# Fitting a nanobody to a Chlorobium DUF306 protein

The starting design is a nanobody that lies across the strands of a DUF306 domain-containing protein from Chlorobium, making contact mainly through CDR2, CDR3 and its framework. All structures and binding effects here, however plausible, are computed rather than measured.

Target sequence: MSKMVHDMNIHGWLDYRRFAVLLLSMLLLASGCSQQLSKPEQRKPLINTTWRAVEINGSRVMFLPGQKLDVSLVLYASGYIRGYTGCNSFMGSYSRTADLLRLTPADRTEMACSPVIMAREREFIKALRQVARYEISGAVLKLFSKDGSKVLELIAVRAS

Starting nanobody: QVQLQESGGGLVQPGGSLRLSCAASGRISSTDPMSWFRQAPGKEREFVAVAFGRGRGTFYADSVQGRFTVSRDDAKNTVYLQMNSLKPEDTAVYYCAILPWENSPNFKDYWGQGTQVTVSA

Here is the predicted structure of the unmutated complex.
Amino acid sequence: MSKMVHDMNIHGWLDYRRFAVLLLSMLLLASGCSQQLSKPEQRKPLINTTWRAVEINGSRVMFLPGQKLDVSLVLYASGYIRGYTGCNSFMGSYSRTADLLRLTPADRTEMACSPVIMAREREFIKALRQVARYEISGAVLKLFSKDGSKVLELIAVRAS
Amino acid sequence: QVQLQESGGGLVQPGGSLRLSCAASGRISSTDPMSWFRQAPGKEREFVAVAFGRGRGTFYADSVQGRFTVSRDDAKNTVYLQMNSLKPEDTAVYYCAILPWENSPNFKDYWGQGTQVTVSA
């Protein structure tokens, strides 16, 4: 009768469907890596990646009212940087040797935003200027000051 | 929509000087940064200098600081690169570019065709 079907639906399903469930789980993980970020993540390149700031000196970066774009940084192969502070666009340069990194934000636009956004702009620009070293793990970029403190954490923005 | 044309390249001895010009045709703003880049054979294109706009500053790569001067004439939509104390390592094709602020309404990069600068001993 169907009482053993309940066992097969739970455990019998696992017995001869056990490889199917495990294969489906692995297939879903492998084929579902698009948005899941559970795929074996290849290390994103430092260069030509759009990095979105998620942490400044240990404080989480929130998307604030009146903000148009994410707080961001891009390093170009040419040694140029561009980005957005949450209020203003900025440009500058960088130099890199192995994991040593120096960022030089040179100038930015002069829009006025709310005091909270302007304070975060100042903290972000200050943190950029303190960077001495970087590490990348998957889609996460960590930036460290000379004393070893993590001053920024950023994530790679997925292209639409 | 915007086209850039470099001129003023050529052959020069070490220690010499050249002045590059880049004329923009089409609609540009006096607040758009105007930049110079260069590419030597077999190397990546590298940043040289930028003039951020009227009333703002300039910025230079370390390798050219103190030797090169970028300037602009907004009435002519033209950016200049005065290159002094030229060295063999300055040999490259020099490109001008308009790289707008990221929050500009028309966020699009424009590049010129390039002008050759050769510094030979």

Numbering runs sequentially along each chain, not by an antibody scheme. Residues are the binder's unless assigned to the target.

## Phe52Ser/Phe59Gln

In CDR2, Phe52 rests on target Met91, Ala106 and Asp107, and Phe59 covers target Gly92, Ser93, Thr104 and Ala106. Should you prioritize this design? No, predicted binding falls sharply.

Ser52 hydrogen-bonds to target Asp107 and Gln59 to the backbone of target Gly92, but framework Phe47 loses its backbone bond to target Ser78. The new polar contacts probably cannot replace two broad rings.

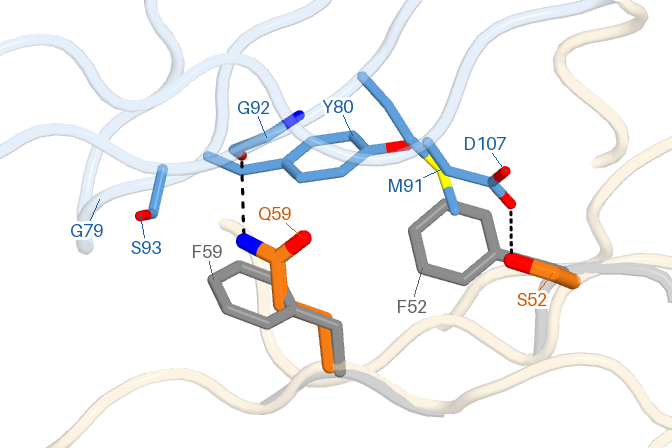
Phe52Ser/Phe59Gln, with the old binder laid onto the new pose, shows old side chains in gray, new in orange, and target Tyr80, Met91, Gly92 and Asp107 in blue. In every panel, a dashed line is a polar contact in that particular model; the discussion ignores those that don't recur across predictions.

## Leu99Thr/Glu102Arg

In CDR3, Leu99 touches target Tyr80, while Glu102 meets target Gly83 and bonds through its backbone to target Ser89. Would you keep this variant or drop it? Drop it; modelled binding suffers badly.

No reliable pose emerges, so contacts cannot show whether the smaller side chain or the reversed charge matters more.

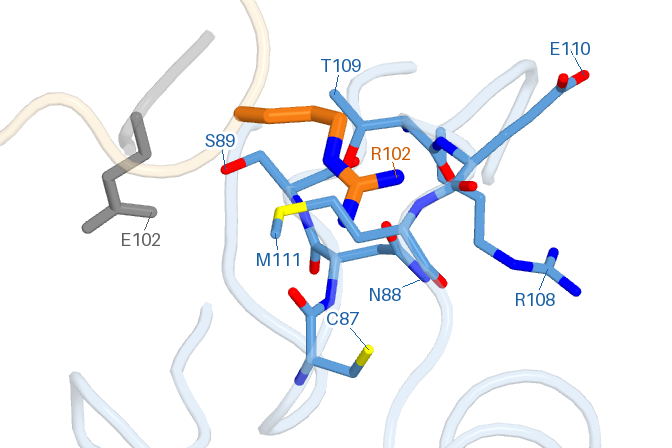
Glu102Arg is laid onto the earlier pose near target Ser89 and Arg108.

## Ser35Asn/Leu99Ile

Ser35 of CDR1 grazes target Tyr80, the ring Leu99 leans on. In what direction, if any, would these substitutions move binding? Steeply downward, the prediction says.

The binder's placement becomes uncertain. Space around that ring may be tight, or position 99 may dislike the beta branching that isoleucine and threonine share.

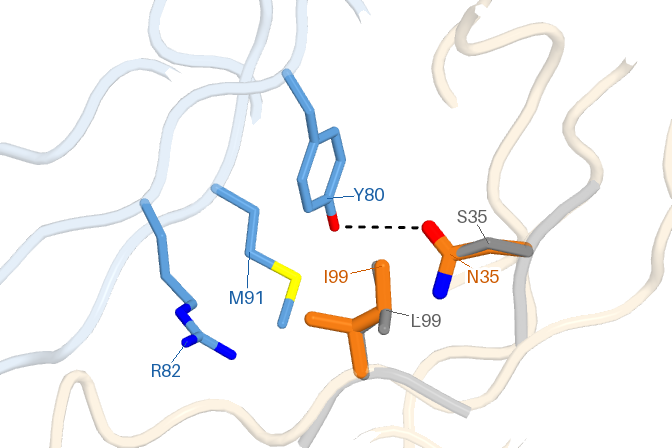
Ser35Asn/Leu99Ile appears with target Tyr80, Arg82 and Met91.

## Phe107Leu/Asp109Ser

In CDR3, Phe107 lies against target Arg82, and Asp109 forms a salt bridge with it. Is binding gained or reduced? Greatly reduced, as computed.

No dependable pose remains. Arginine pairs well with aromatic rings and carboxylates, so losing both is a likely cause.

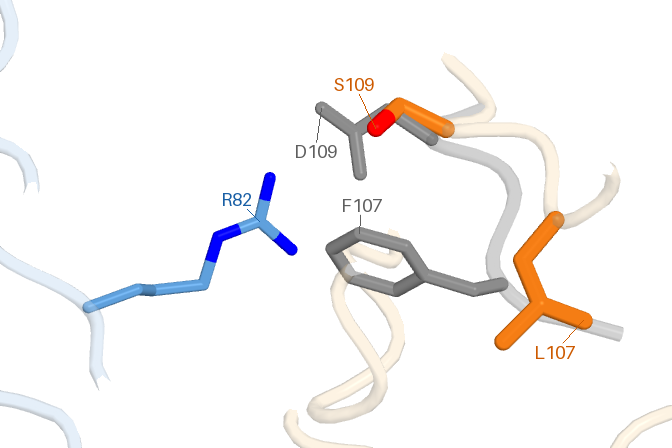
Phe107Leu/Asp109Ser is overlaid on the earlier pose beside target Arg82.

## Pro100Asp/Phe107Leu

The backbone of Pro100, in CDR3, hydrogen-bonds to target Arg82, which Phe107 also touches. Would this pair be a gain or a loss? A large predicted loss.

The complex cannot be modelled with confidence. Simply adding an acid near the arginine apparently does not suffice.

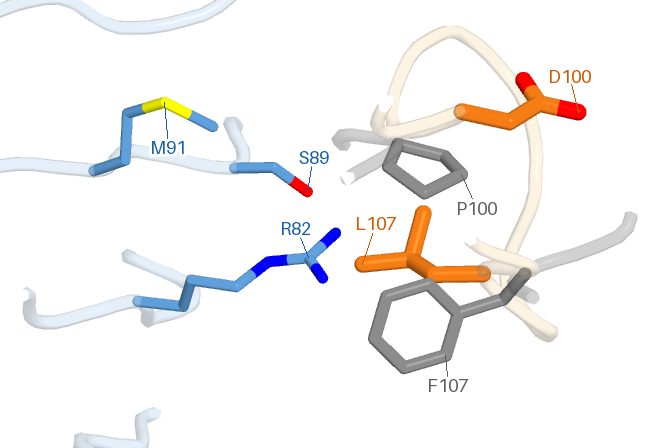
Pro100Asp/Phe107Leu appears with target Arg82, Ser89 and Met91.

## Phe107Gln/Asp109Tyr

The ring against target Arg82 becomes an amide, and the acid bridging to it becomes a ring. Does this hurt binding? Yes, it is expected to hurt severely.

No clear pose forms, suggesting that a ring at 109 cannot stand in for the original pair.

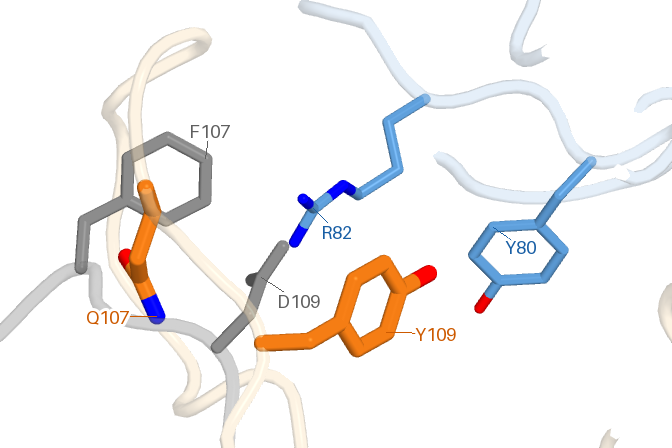
Phe107Gln/Asp109Tyr is laid onto the earlier pose beside target Tyr80 and Arg82.

## Trp101Thr/Asp109Gln

Trp101 of CDR3 spans target Ser89 to Met91 and Asp107 to Thr109, while Asp109 pairs with target Arg82. Should this design be a priority? No, computed binding drops steeply.

The pose is unresolved. Threonine is probably too small for tryptophan's patch, though removing the salt bridge could also explain the result.

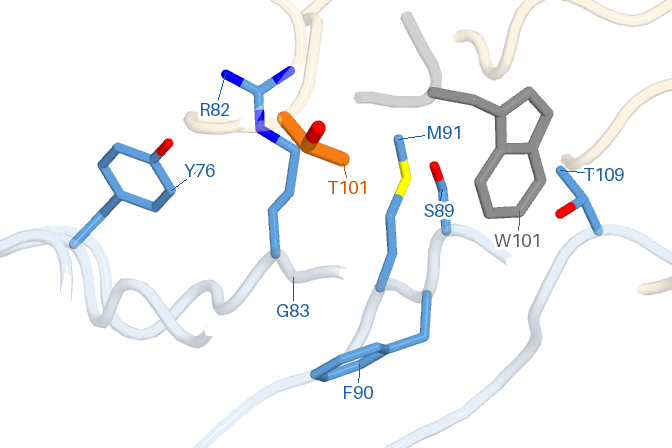
Trp101Thr is overlaid on the earlier pose near target Ser89, Phe90, Met91 and Thr109.

## Phe59Tyr/Phe107Leu

Phe59, over target Gly92 and Ser93, gains a hydroxyl, and Phe107, against target Arg82, loses its ring. Keep the variant or drop it? Drop it; predicted binding suffers greatly.

Tyr59 retains the packing and adds a hydrogen bond to target Ser93. However, Leu107 makes no lasting contact, and framework Asp62 loses its salt bridge to target Arg102. Those losses probably outweigh the new bond.

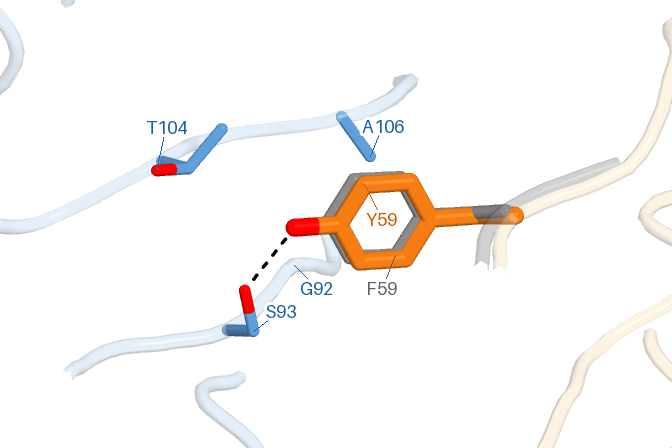
Phe59Tyr appears with target Gly92, Ser93, Thr104 and Ala106.

## Phe52Tyr/Phe59Lys

Both phenylalanines touch target Ala106 and the strand surface around it. Which way, if any, would binding move? Far downward, by prediction.

No trustworthy pose results. Lysine may cover this surface poorly, but its effect cannot be separated from the added hydroxyl's.

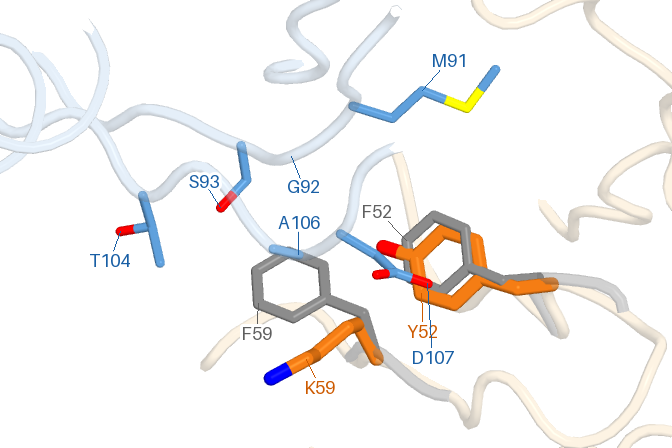
Phe52Tyr/Phe59Lys is laid onto the earlier pose near target Met91, Ser93 and Ala106.

## Gly57Pro/Asn103Asp

Gly57 of CDR2 only brushes target Asp107. Asn103 of CDR3 rests on target Tyr84 and hydrogen-bonds to target Ser89. Is binding gained or reduced? Gained, in the prediction, and both substitutions carry forward in the best design so far.

Pro57 now presses against target Asp107, while Asp103 preserves the asparagine's contacts. Proline may stiffen CDR2 usefully, though either change could be responsible.

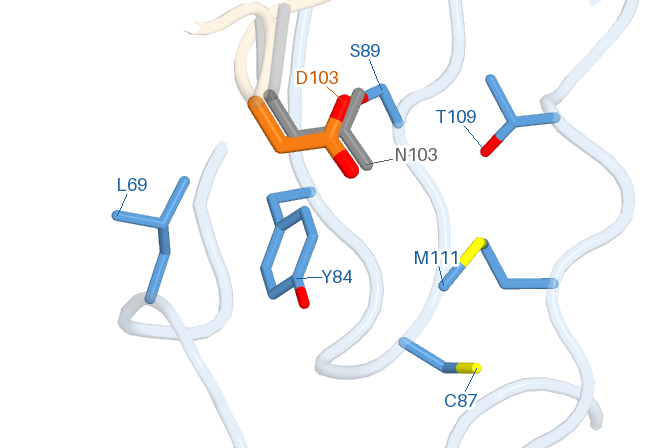
Asn103Asp appears with target Leu69, Tyr84 and Ser89.

## Phe52Gly/Pro100Thr

Phe52 covers target Met91, Ala106 and Asp107, and Pro100's backbone bonds to target Arg82. Is this a gain or a loss against the best design so far? A modelled loss.

Thr100 keeps the bond, but the pose shifts. Gly52 merely grazes target Tyr80, and framework Phe37 leaves target Ser78 and Tyr80. The missing ring may have helped seat the binder.

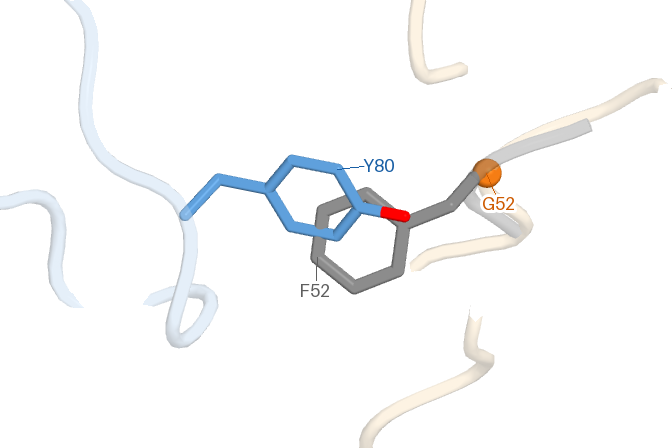
Phe52Gly appears with target Tyr80, the old binder laid onto the new pose.

## Phe52Arg/Arg56Tyr

Phe52 touches target Asp107, and its CDR2 neighbor Arg56 forms salt bridges with target Asp107 and Glu110. Does relocating the ring and charge hurt binding? Yes, predicted binding is far weaker.

The binder finds no convincing placement, so these side chains' roles are probably not interchangeable.

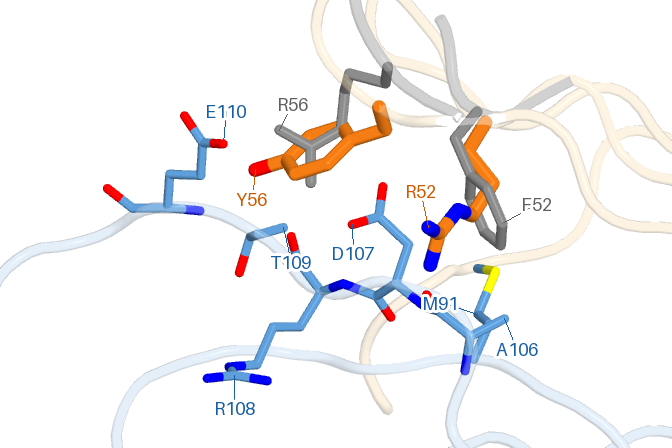
Phe52Arg/Arg56Tyr is overlaid on the earlier pose near target Met91, Asp107 and Glu110.

## Glu102Pro/Asn106Asp

Glu102 touches target Gly83 and makes a backbone hydrogen bond to target Ser89. Asn106, also in CDR3, has no stable contact. Should you prioritize this design? Yes, computed binding rises, and both substitutions join the best design so far.

Pro102 gives up that bond but nestles against target Arg82, Gly83 and Ser89. Asp106 remains unengaged, and Pro57 slips off target Asp107. Closer packing or a stiffer loop may explain the gain, although Asp106 could contribute indirectly.

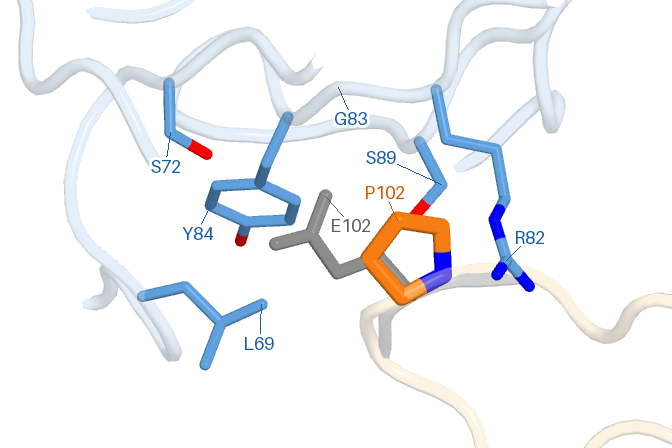
Glu102Pro appears with target Arg82, Gly83 and Ser89.

## Trp101Leu/Asp103Asn

Trp101 covers the patch around target Phe90, and Asp103 contacts target Tyr84 and Ser89. Would you keep this one? Drop it; expected binding suffers heavily.

The pose becomes unreliable. Since asparagine made the same contacts at 103 earlier, losing the large indole ring is the likelier cause.

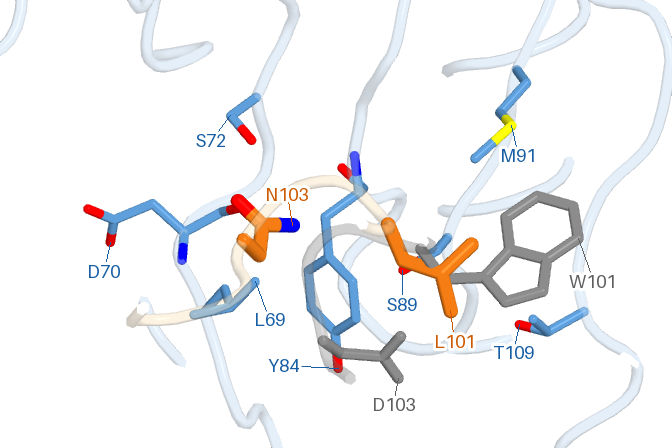
Trp101Leu/Asp103Asn is laid onto the earlier pose near target Tyr84, Ser89 and Met91.

## Phe52Asp/Pro100Phe

Phe52 sits against target Met91 and Asp107, and Pro100 meets target Arg82 through its backbone. In what direction, if any, would binding move? Sharply downward, as modelled.

No pose is well supported. Asp52 might repel target Asp107, and Phe100 might crowd the loop.

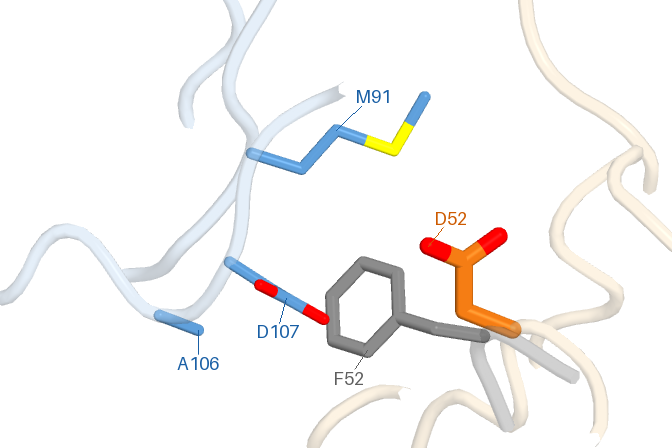
Phe52Asp is overlaid on the earlier pose near target Met91, Ala106 and Asp107.

## Asp32Asn/Pro100Ala

Asp32 of CDR1 has no persistent target contact, while Pro100 has its backbone bond to target Arg82. Is binding gained or reduced? A gain is predicted, and the best design so far takes both substitutions.

Ala100 keeps the bond, and Asn32 still has no steady partner. Leu99 now reaches target Met91, and Pro57 regains target Asp107. Alanine may let CDR3 settle closer, or removing a negative charge may help.

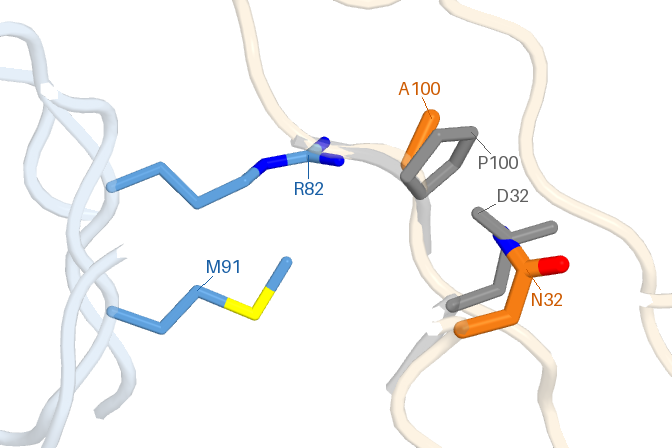
Asp32Asn/Pro100Ala appears with target Arg82 and Met91.

## Phe59Leu/Phe107Asp

Phe59 covers target Gly92, Ser93, Thr104 and Ala106, and Phe107 flanks target Arg82. Would these substitutions be a gain or a loss? A computed loss.

Leu59 no longer reaches target Thr104, and Asp107 forms no steady contact despite its complementary charge. Reduced packing is the probable reason.

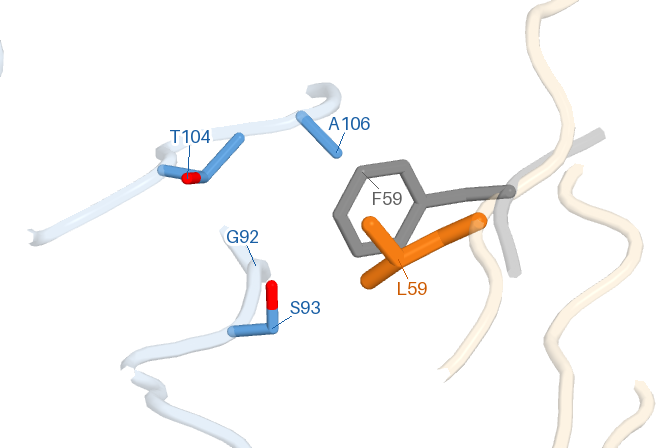
Phe59Leu appears with target Gly92, Ser93, Thr104 and Ala106.

## What this target wants

The best design overall carries Asp32Asn/Gly57Pro/Pro100Ala/Glu102Pro/Asn103Asp/Asn106Asp. Its interface is confidently modelled, and it is predicted to bind far better than the start.

Final sequence: QVQLQESGGGLVQPGGSLRLSCAASGRISSTNPMSWFRQAPGKEREFVAVAFGRGRPTFYADSVQGRFTVSRDDAKNTVYLQMNSLKPEDTAVYYCAILAWPDSPDFKDYWGQGTQVTVSA

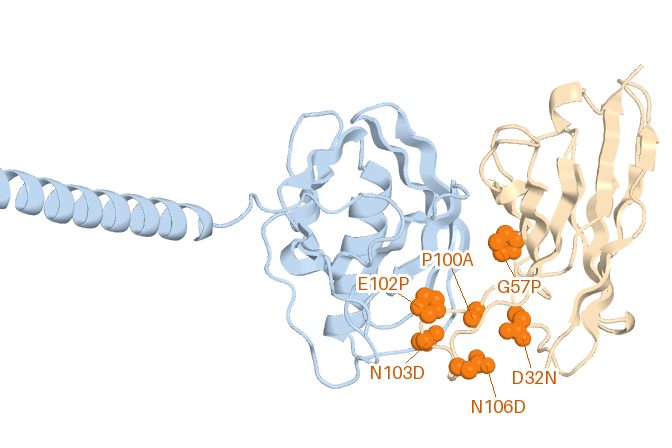
The final complex shows the target in pale blue and the binder in pale orange, with substituted side chains as orange spheres.

The predictions favor aromatic cover over the target's strands, from Phe52, Phe59 and Trp101, with Phe37, Phe47 and Leu99 around target Tyr80. They favor meeting target Arg82 with a ring at 107, an acid at 109 and the backbone at 100. The best design also keeps the salt bridges from Arg56 to target Asp107 and Glu110, and from Asp62 to target Arg102.

Predicted gains come from adjusting the loops around these anchors, with proline at 57 and 102, alanine at 100 and aspartate at 103, alongside charge changes at 32 and 106. Because every substitution comes paired, individual credit remains uncertain. The predictions argue against trading the anchoring rings for smaller or charged side chains, even when the trade offers a new hydrogen bond.